# Side-chain choices in a minibinder against a DUF2442 protein

The starting design is a 93-residue minibinder that lays its third strand alongside a strand of its target, a bacterial DUF2442 domain-containing protein. All structures and binding outcomes here are predicted, and none has been measured.

Target sequence: MSISPEPVAVRFDEDSFWVDLEDGRNLGIPLAWFPRLLHATPAQREAVSLSRAGLHWEEIDEDISIAGLIAGRGDQTRNRKKAA

Starting design: MKVTMRIRKDRLSLIVIDEKGIKMQETYDRKKIKPSKEDILEEMRGILKMLKAPEKDWKKVKKELEKFMKKYFVNGEVDPKVENEELVIIIPN

Predicted starting complex, target first:
């Protein structure tokens, strides 16, 4: 029985976005895999909703699940068809 | 491909940069979470799979990680006294 940890913060730098998880992990993810985030404005990037389901950017129609980003579940065929 | 495992006072990091410059990183806050050797191997394997690294690269990385962790882990967790150590693995194309 396992539950994906909840995201608690997201921030961006030039090449990556960084996700703090409630269990004390931080994930660094390449923006190149998510063109909509790569090309988004700072305001669009800041308009993110965090939940147990993951990260959601309604304005740019981007959804990223935490389960898809962590620990051996990082299958490159993740459910986000619009990413990549 | 460059693979790094970095141990600092408050953080333990797994960092991989492939030949195209694509970077993935996972960092543990040592005050909140104490990953086992097996946890670290699982996470690194996941990172390499996401970067589409061939199995031979994983086998080399696994061997080097096991050597490094044997040196700096006690009772299956990073030694609390270790505050500044780093493994760097360079894997040519």
């Amino acid at each position: 029985m396992s539950i994906s940890p909840e995201p608690v913060a997201v921030r961006f730098d030039e090449d990556s976005f960084w996700v703090d998880l409630e269990d004390g992990r931080n994930l660094g993810i390449p923006l190149a895999w998510f063109p909509r985030l790569l090309h988004a404005t700072p305001a669009q990037r800041e308009a993110v909703s965090l939940s147990r389901a993951g990260l959601h950017w309604e304005e740019i129609d981007e959804d990223i699940s935490i389960a898809g980003l962590i620990a051996g579940r990082g299958d490159q065929t993740r459910n986000r068809k619009k990413a990549a | 491909m460059k693979v790094t495992m970095r141990i600092r006072k408050d953080r333990l990091s797994l960092i991989v940069i492939d030949e195209k410059g694509i970077k993935m990183q996972e960092t543990y806050d040592r005050k909140k979470i104490k990953p086992s050797k097996e946890d670290i191997l699982e996470e690194m394997r996941g990172i390499l799979k996401m970067l589409k690294a061939p199995e031979k690269d994983w086998k080399k990385v696994k061997k080097e990680l096991e050597k490094f962790m044997k040196k700096y882990f006690v009772n299956g967790e990073v030694d609390p006294k270790v505050e500044n150590e780093e493994l760097v693995i360079i894997i040519p194309n």

Binder residues Q25, T27 and D29 form backbone hydrogen bonds with target G28, N26 and G24, respectively. At one end of this pairing, binder I22 and M24 gather around target W33, together with M50 and L51 from the first helix. At the other, target R25 forms salt bridges with binder E26 and E43 and touches binder Y28 and I33. Each variant is built on the running best and compared with it.

## The paired strand and its two ends

L51A, in the binder's first helix, comes out behind the starting design in the prediction. Leucine rests against target W33, whereas alanine has no lasting contact with the target. A lone methyl group is probably too short to cover the tryptophan's broad ring.

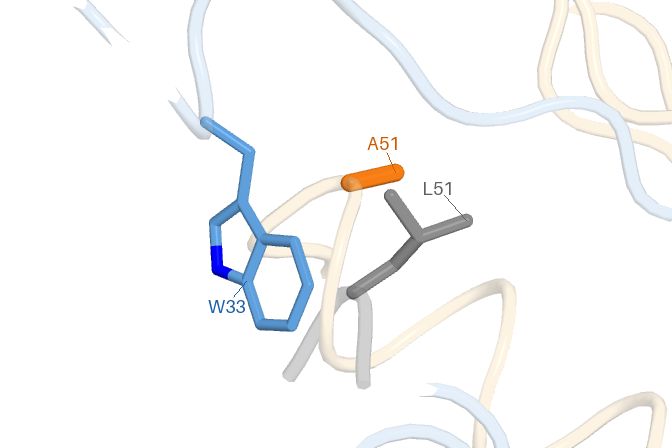
L51A beside target W33, with the old side chain in gray, the new one in orange and the target in blue. Throughout, dashed lines are the polar contacts of just the one model drawn; a bond that most other predictions lack is treated as absent in the text.

With Q25E, T27Q and Y28D together in the third strand, predicted binding is far weaker. The original residues pair with the target's backbone and lie against its W18 and R25, but the variant cannot be placed reliably on the target. Losing an aromatic ring and a strand-favoring threonine while adding two acids may unsettle the pairing, though this variant cannot separate those effects.

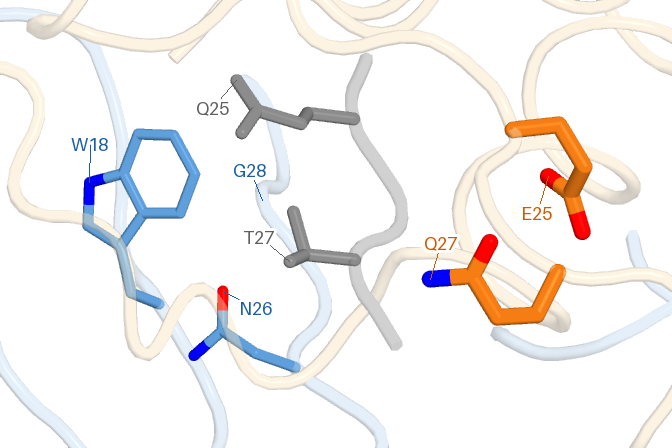
Q25E and T27Q laid onto the earlier design's pose, with target W18, N26 and G28.

The modelled interface deteriorates with I33Y, in the loop after that strand. Both isoleucine and tyrosine touch target R25, so the contacts do not explain the loss.

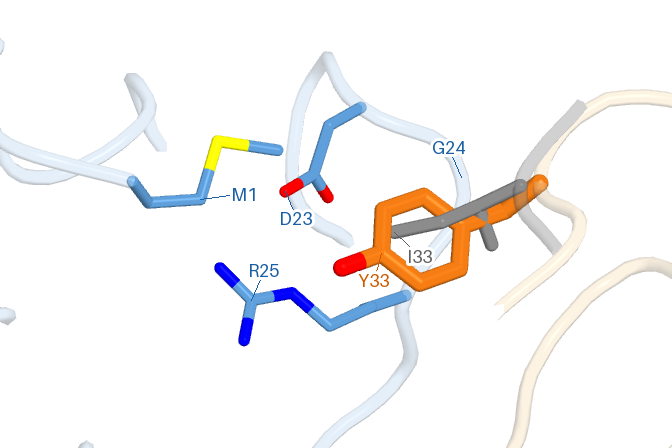
I33Y with target M1, D23, G24 and R25.

A variant combining R11S, D29N and N84I is expected to be a stronger binder and becomes the running best. Binder N29 keeps the aspartate's backbone hydrogen bond and contact with target G24. Positions 11, in the second strand, and 84, in a loop, have no persistent target contact before or after. The contacts leave the gain unexplained, and no single swap can take the credit.

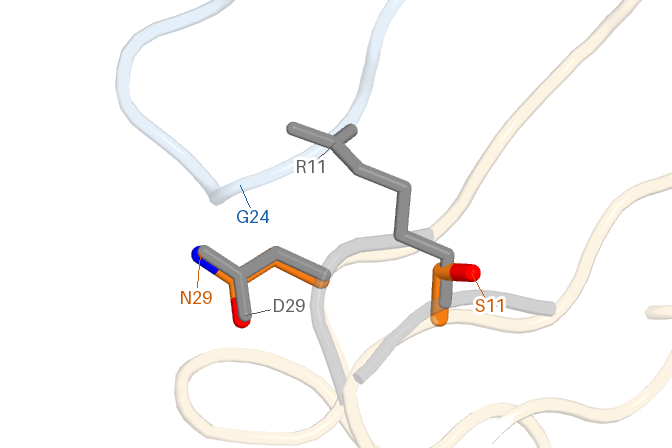
D29N and R11S, shown with target G24.

Y28A makes the modelled interaction weaker. The tyrosine on the binder's third strand lies against target R25, while alanine only grazes G24 and R25. An aromatic ring offers a broad face to arginine's long side chain and flat charged group, and losing that surface is the likely cost.

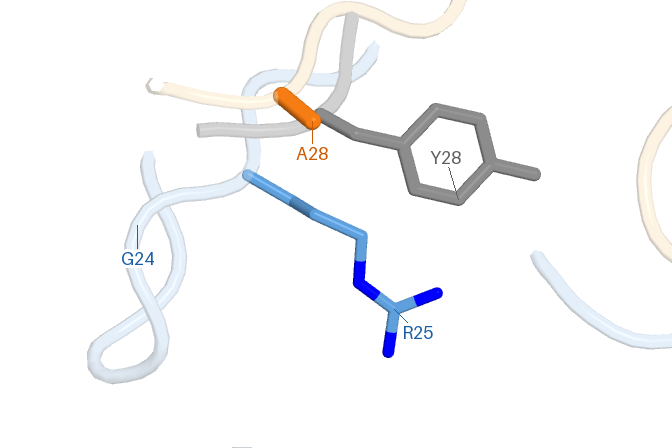
Y28A next to target G24 and R25.

## Around the target's tryptophan and arginine

With L51F, the modelled interface improves, and the swap is carried forward. Phenylalanine meets target W33 as leucine does, and elsewhere binder I33 gains a contact with target D23. Read alongside the alanine variant, this suggests that the tryptophan favors a large, flat, nonpolar partner.

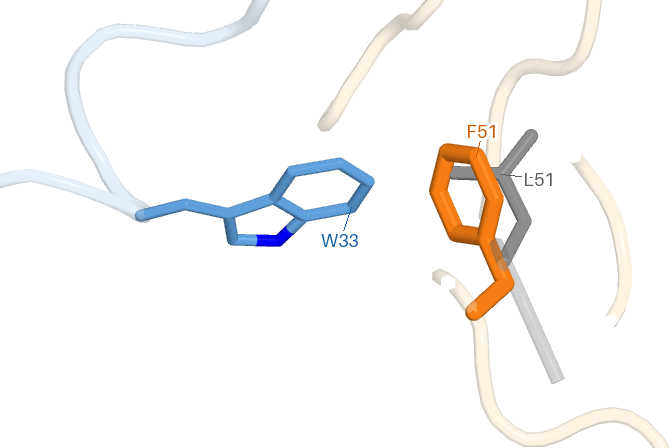
L51F beside target W33.

Q25N, E42T and E43F together come out behind in the prediction. On the strand, binder N25 preserves the contacts with target W18 and G28. On the helix, T42 gives up a faint contact with target A71, and F43 trades the salt bridge to target R25 for contact with M1, R25 and I70. Binder K49 and M50 also reach target G72 and G74, respectively. The added contacts may fail to repay the lost charge pair, although any of the three swaps could contribute.

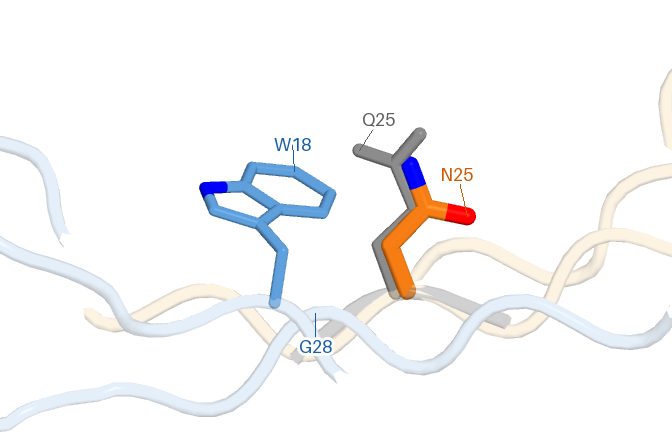
Q25N with target W18 and G28.

Predicted binding is stronger with E26L, which joins the running best. This third-strand position loses its salt bridge to target R25 but still lies against R25 and L27. Binder I33 and D39 now reach target M1, and binder E43 reaches target I70. Leucine plausibly suits target L27 and the hydrocarbon part of the arginine, while binder E43 remains to pair with the charge. A salt bridge is not always the best use of a position.

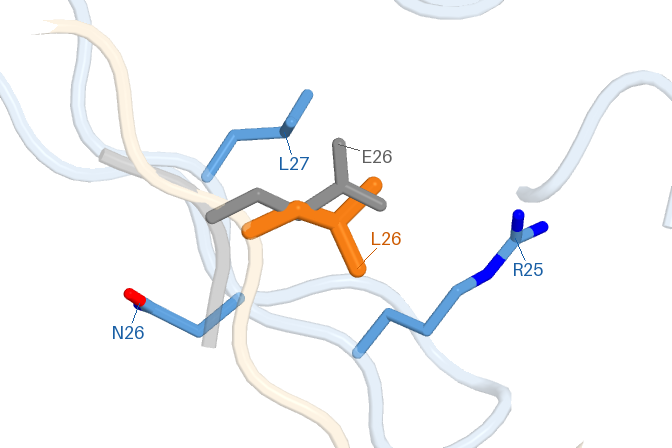
E26L with target R25, N26 and L27.

Making the same substitution on the helix, E43L, weakens the modelled interaction. Leucine keeps the contact with target I70 but removes the remaining salt bridge to target R25. Binder N29 also loses its hold on target G24, including the backbone hydrogen bond, and binder I33 parts from target M1. The two starting glutamates appear to have different value, with the charge more useful at position 43.

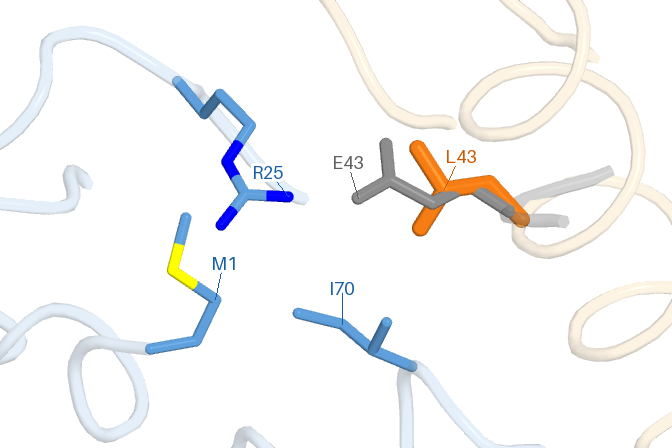
E43L with target M1, R25 and I70.

The L26R variant is expected to be a weaker binder. The new arginine touches target L27 and I70 and hydrogen bonds to the backbone of target L69 and I70, but lacks leucine's contact with target R25. Elsewhere the binder gains contacts with target P30 and E22, while its I33 and D39 leave target M1 and its E43 leaves target I70. Placing a positive charge in a largely nonpolar spot near target R25 may cost more than the hydrogen bonds return.

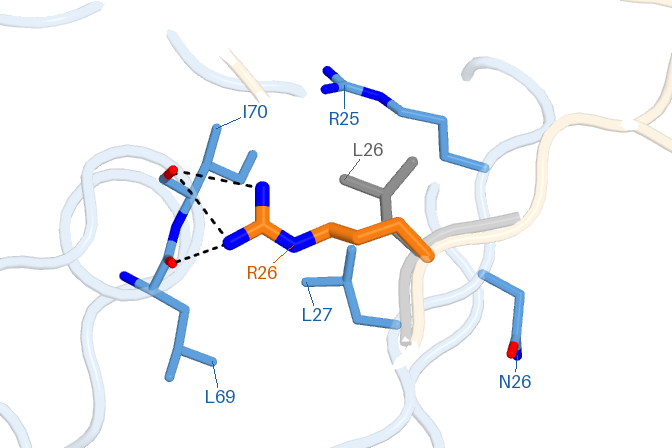
L26R among target R25, N26, L27, L69 and I70.

Q25E alone leaves predicted binding about the same, and the running best keeps glutamine. Either residue rests against target W18 and makes the backbone hydrogen bond to target G28, which does not involve the side chain. This hints that T27Q, Y28D or the combination drives the large loss in the earlier strand variant, although the background design differs.

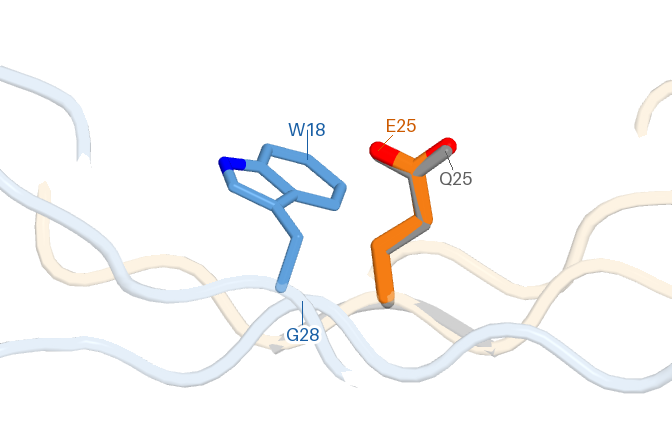
Q25E beside target W18 and G28.

## The binder's helix and neighboring strands

E43Y comes out behind in the prediction. Tyrosine still touches target I70 and forms a hydrogen bond to target R25, but the salt bridge disappears, as do the contacts of binder I33 and D39 with target M1. A neutral hydrogen bond seems an inadequate substitute for a negative charge here.

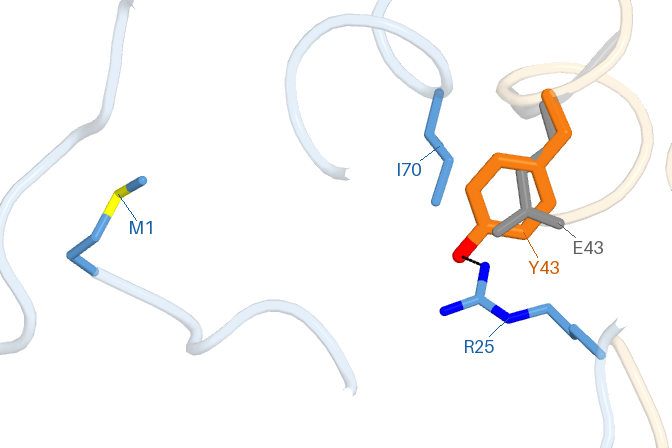
E43Y with target M1, R25 and I70.

With G46D, one helical turn farther on, the modelled interface deteriorates. The glycine only brushes target L69 through G72. Aspartate makes a firmer contact with target I70, and binder K32 gains a hydrogen bond to the backbone of target E22, but binder E43, K49 and M50 lose target I70, G72 and L69, respectively. Having no side chain probably lets glycine bring the helix close enough for its neighbors to engage.

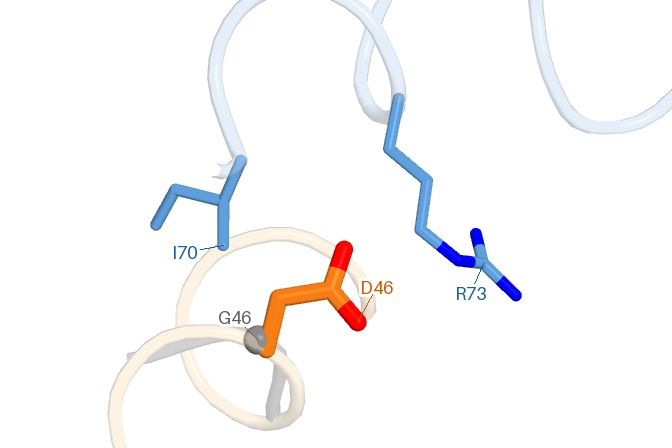
G46D near target I70 and R73, with the old binder laid onto the new pose.

The modelled interaction gets far weaker when I22L, K23H and M24F are combined early in the third strand. Binder L22 only skims target P30, A32 and W33, where isoleucine sits firmly against P30 and W33. Binder H23 settles against target W18, which lysine merely grazes, and F24 keeps target W33 while exchanging L69 for L27, I29 and P30. Binder K49 and M50 lose target G72, and binder I33 loses target M1. The new rings may shift how the binder sits, but neither is tested alone.

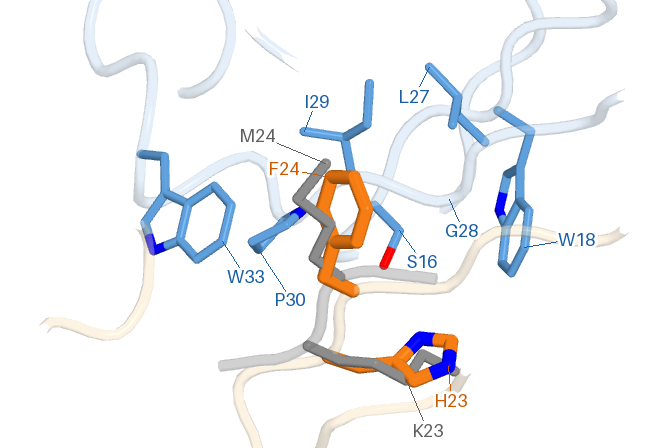
M24F and K23H with target S16, W18, L27, G28, I29, P30 and W33.

F51V gives weaker predicted binding. Valine still reaches target W33, though binder I33 and D39 lose target M1. Its smaller side chain presumably covers less of the ring, and branching close to the backbone suits a helix poorly. At this position, the larger nonpolar residue comes out ahead in each comparison.

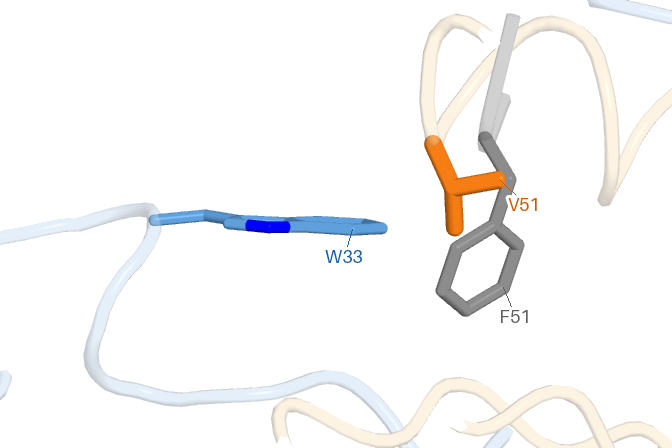
F51V beside target W33.

On its own, I22L comes out about level in the prediction and is not kept. Leucine retains target P30 and exchanges W33 for A32, while binder M24 gains target I29 and binder I33 loses target M1. The large loss in the triple variant therefore seems to require K23H, M24F or both.

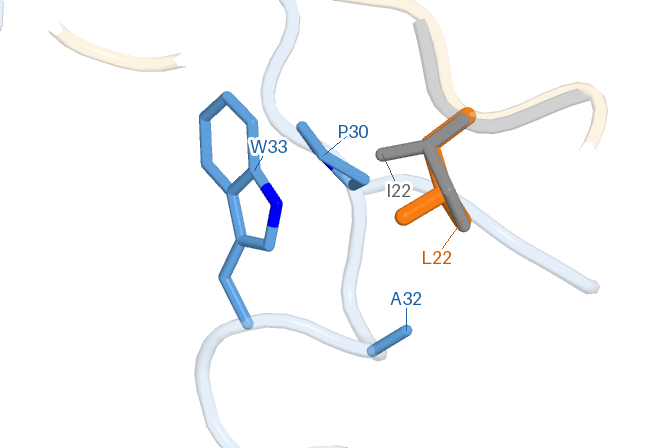
I22L with target P30, A32 and W33.

The modelled interaction holds about steady with E43D, so glutamate stays. The shorter acid keeps the salt bridge to target R25 but no longer reaches target I70, and binder I33 replaces N29 in resting against target G24. Leucine and tyrosine keep the I70 contact without the charge and both fall behind, which points to charge as the important feature.

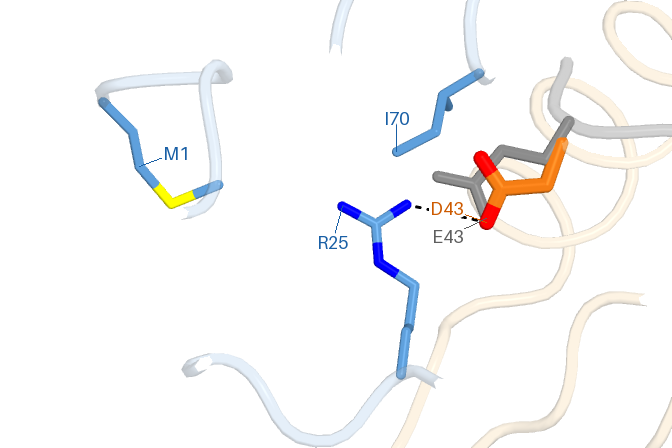
E43D with target M1, R25 and I70.

I17E makes little difference to predicted binding and is not carried forward. Neither residue at this second-strand position makes sustained contact with the target, which probably explains why so large a chemical change is tolerated.

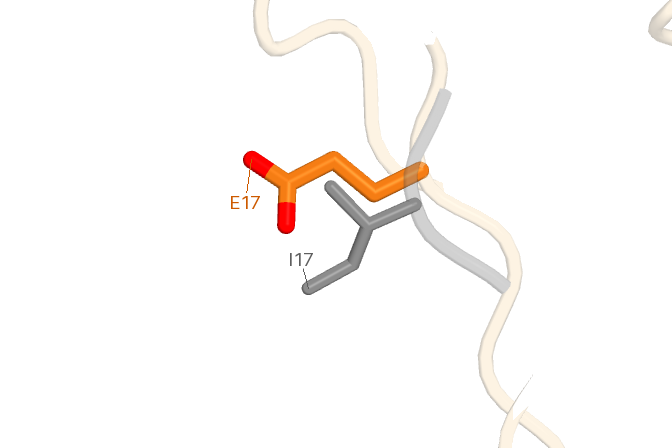
I17E, with no target residue near enough to be drawn.

## The interface as a whole

The overall best design carries R11S, E26L, D29N, L51F and N84I. It is expected to be a far stronger binder than the starting design, and its interface is modelled with confidence.

Final design: MKVTMRIRKDSLSLIVIDEKGIKMQLTYNRKKIKPSKEDILEEMRGILKMFKAPEKDWKKVKKELEKFMKKYFVNGEVDPKVEIEELVIIIPN

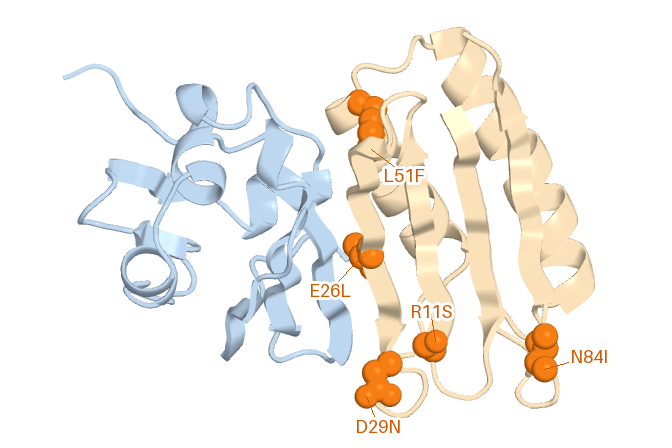
The final complex, with the target in pale blue, the binder in pale orange and the side chains that differ from the start as orange spheres.

The predictions favor a binder strand that pairs through positions 25, 27 and 29 with target G28, N26 and G24. Around target W33, they favor a nonpolar cluster, with phenylalanine at binder position 51, isoleucine or leucine nearby at 22, and methionines retained at 24 and 50. Around target R25, they favor leucine at binder position 26, tyrosine over alanine at 28, isoleucine over tyrosine at 33, and either acid at 43. Glycine at 46 appears to leave room for the helix to approach.

The predictions argue against small side chains at binder positions 28 and 51, a charge at 26, a neutral residue at 43 and aspartate at 46. The largest predicted losses come from changing several residues of the paired strand at once.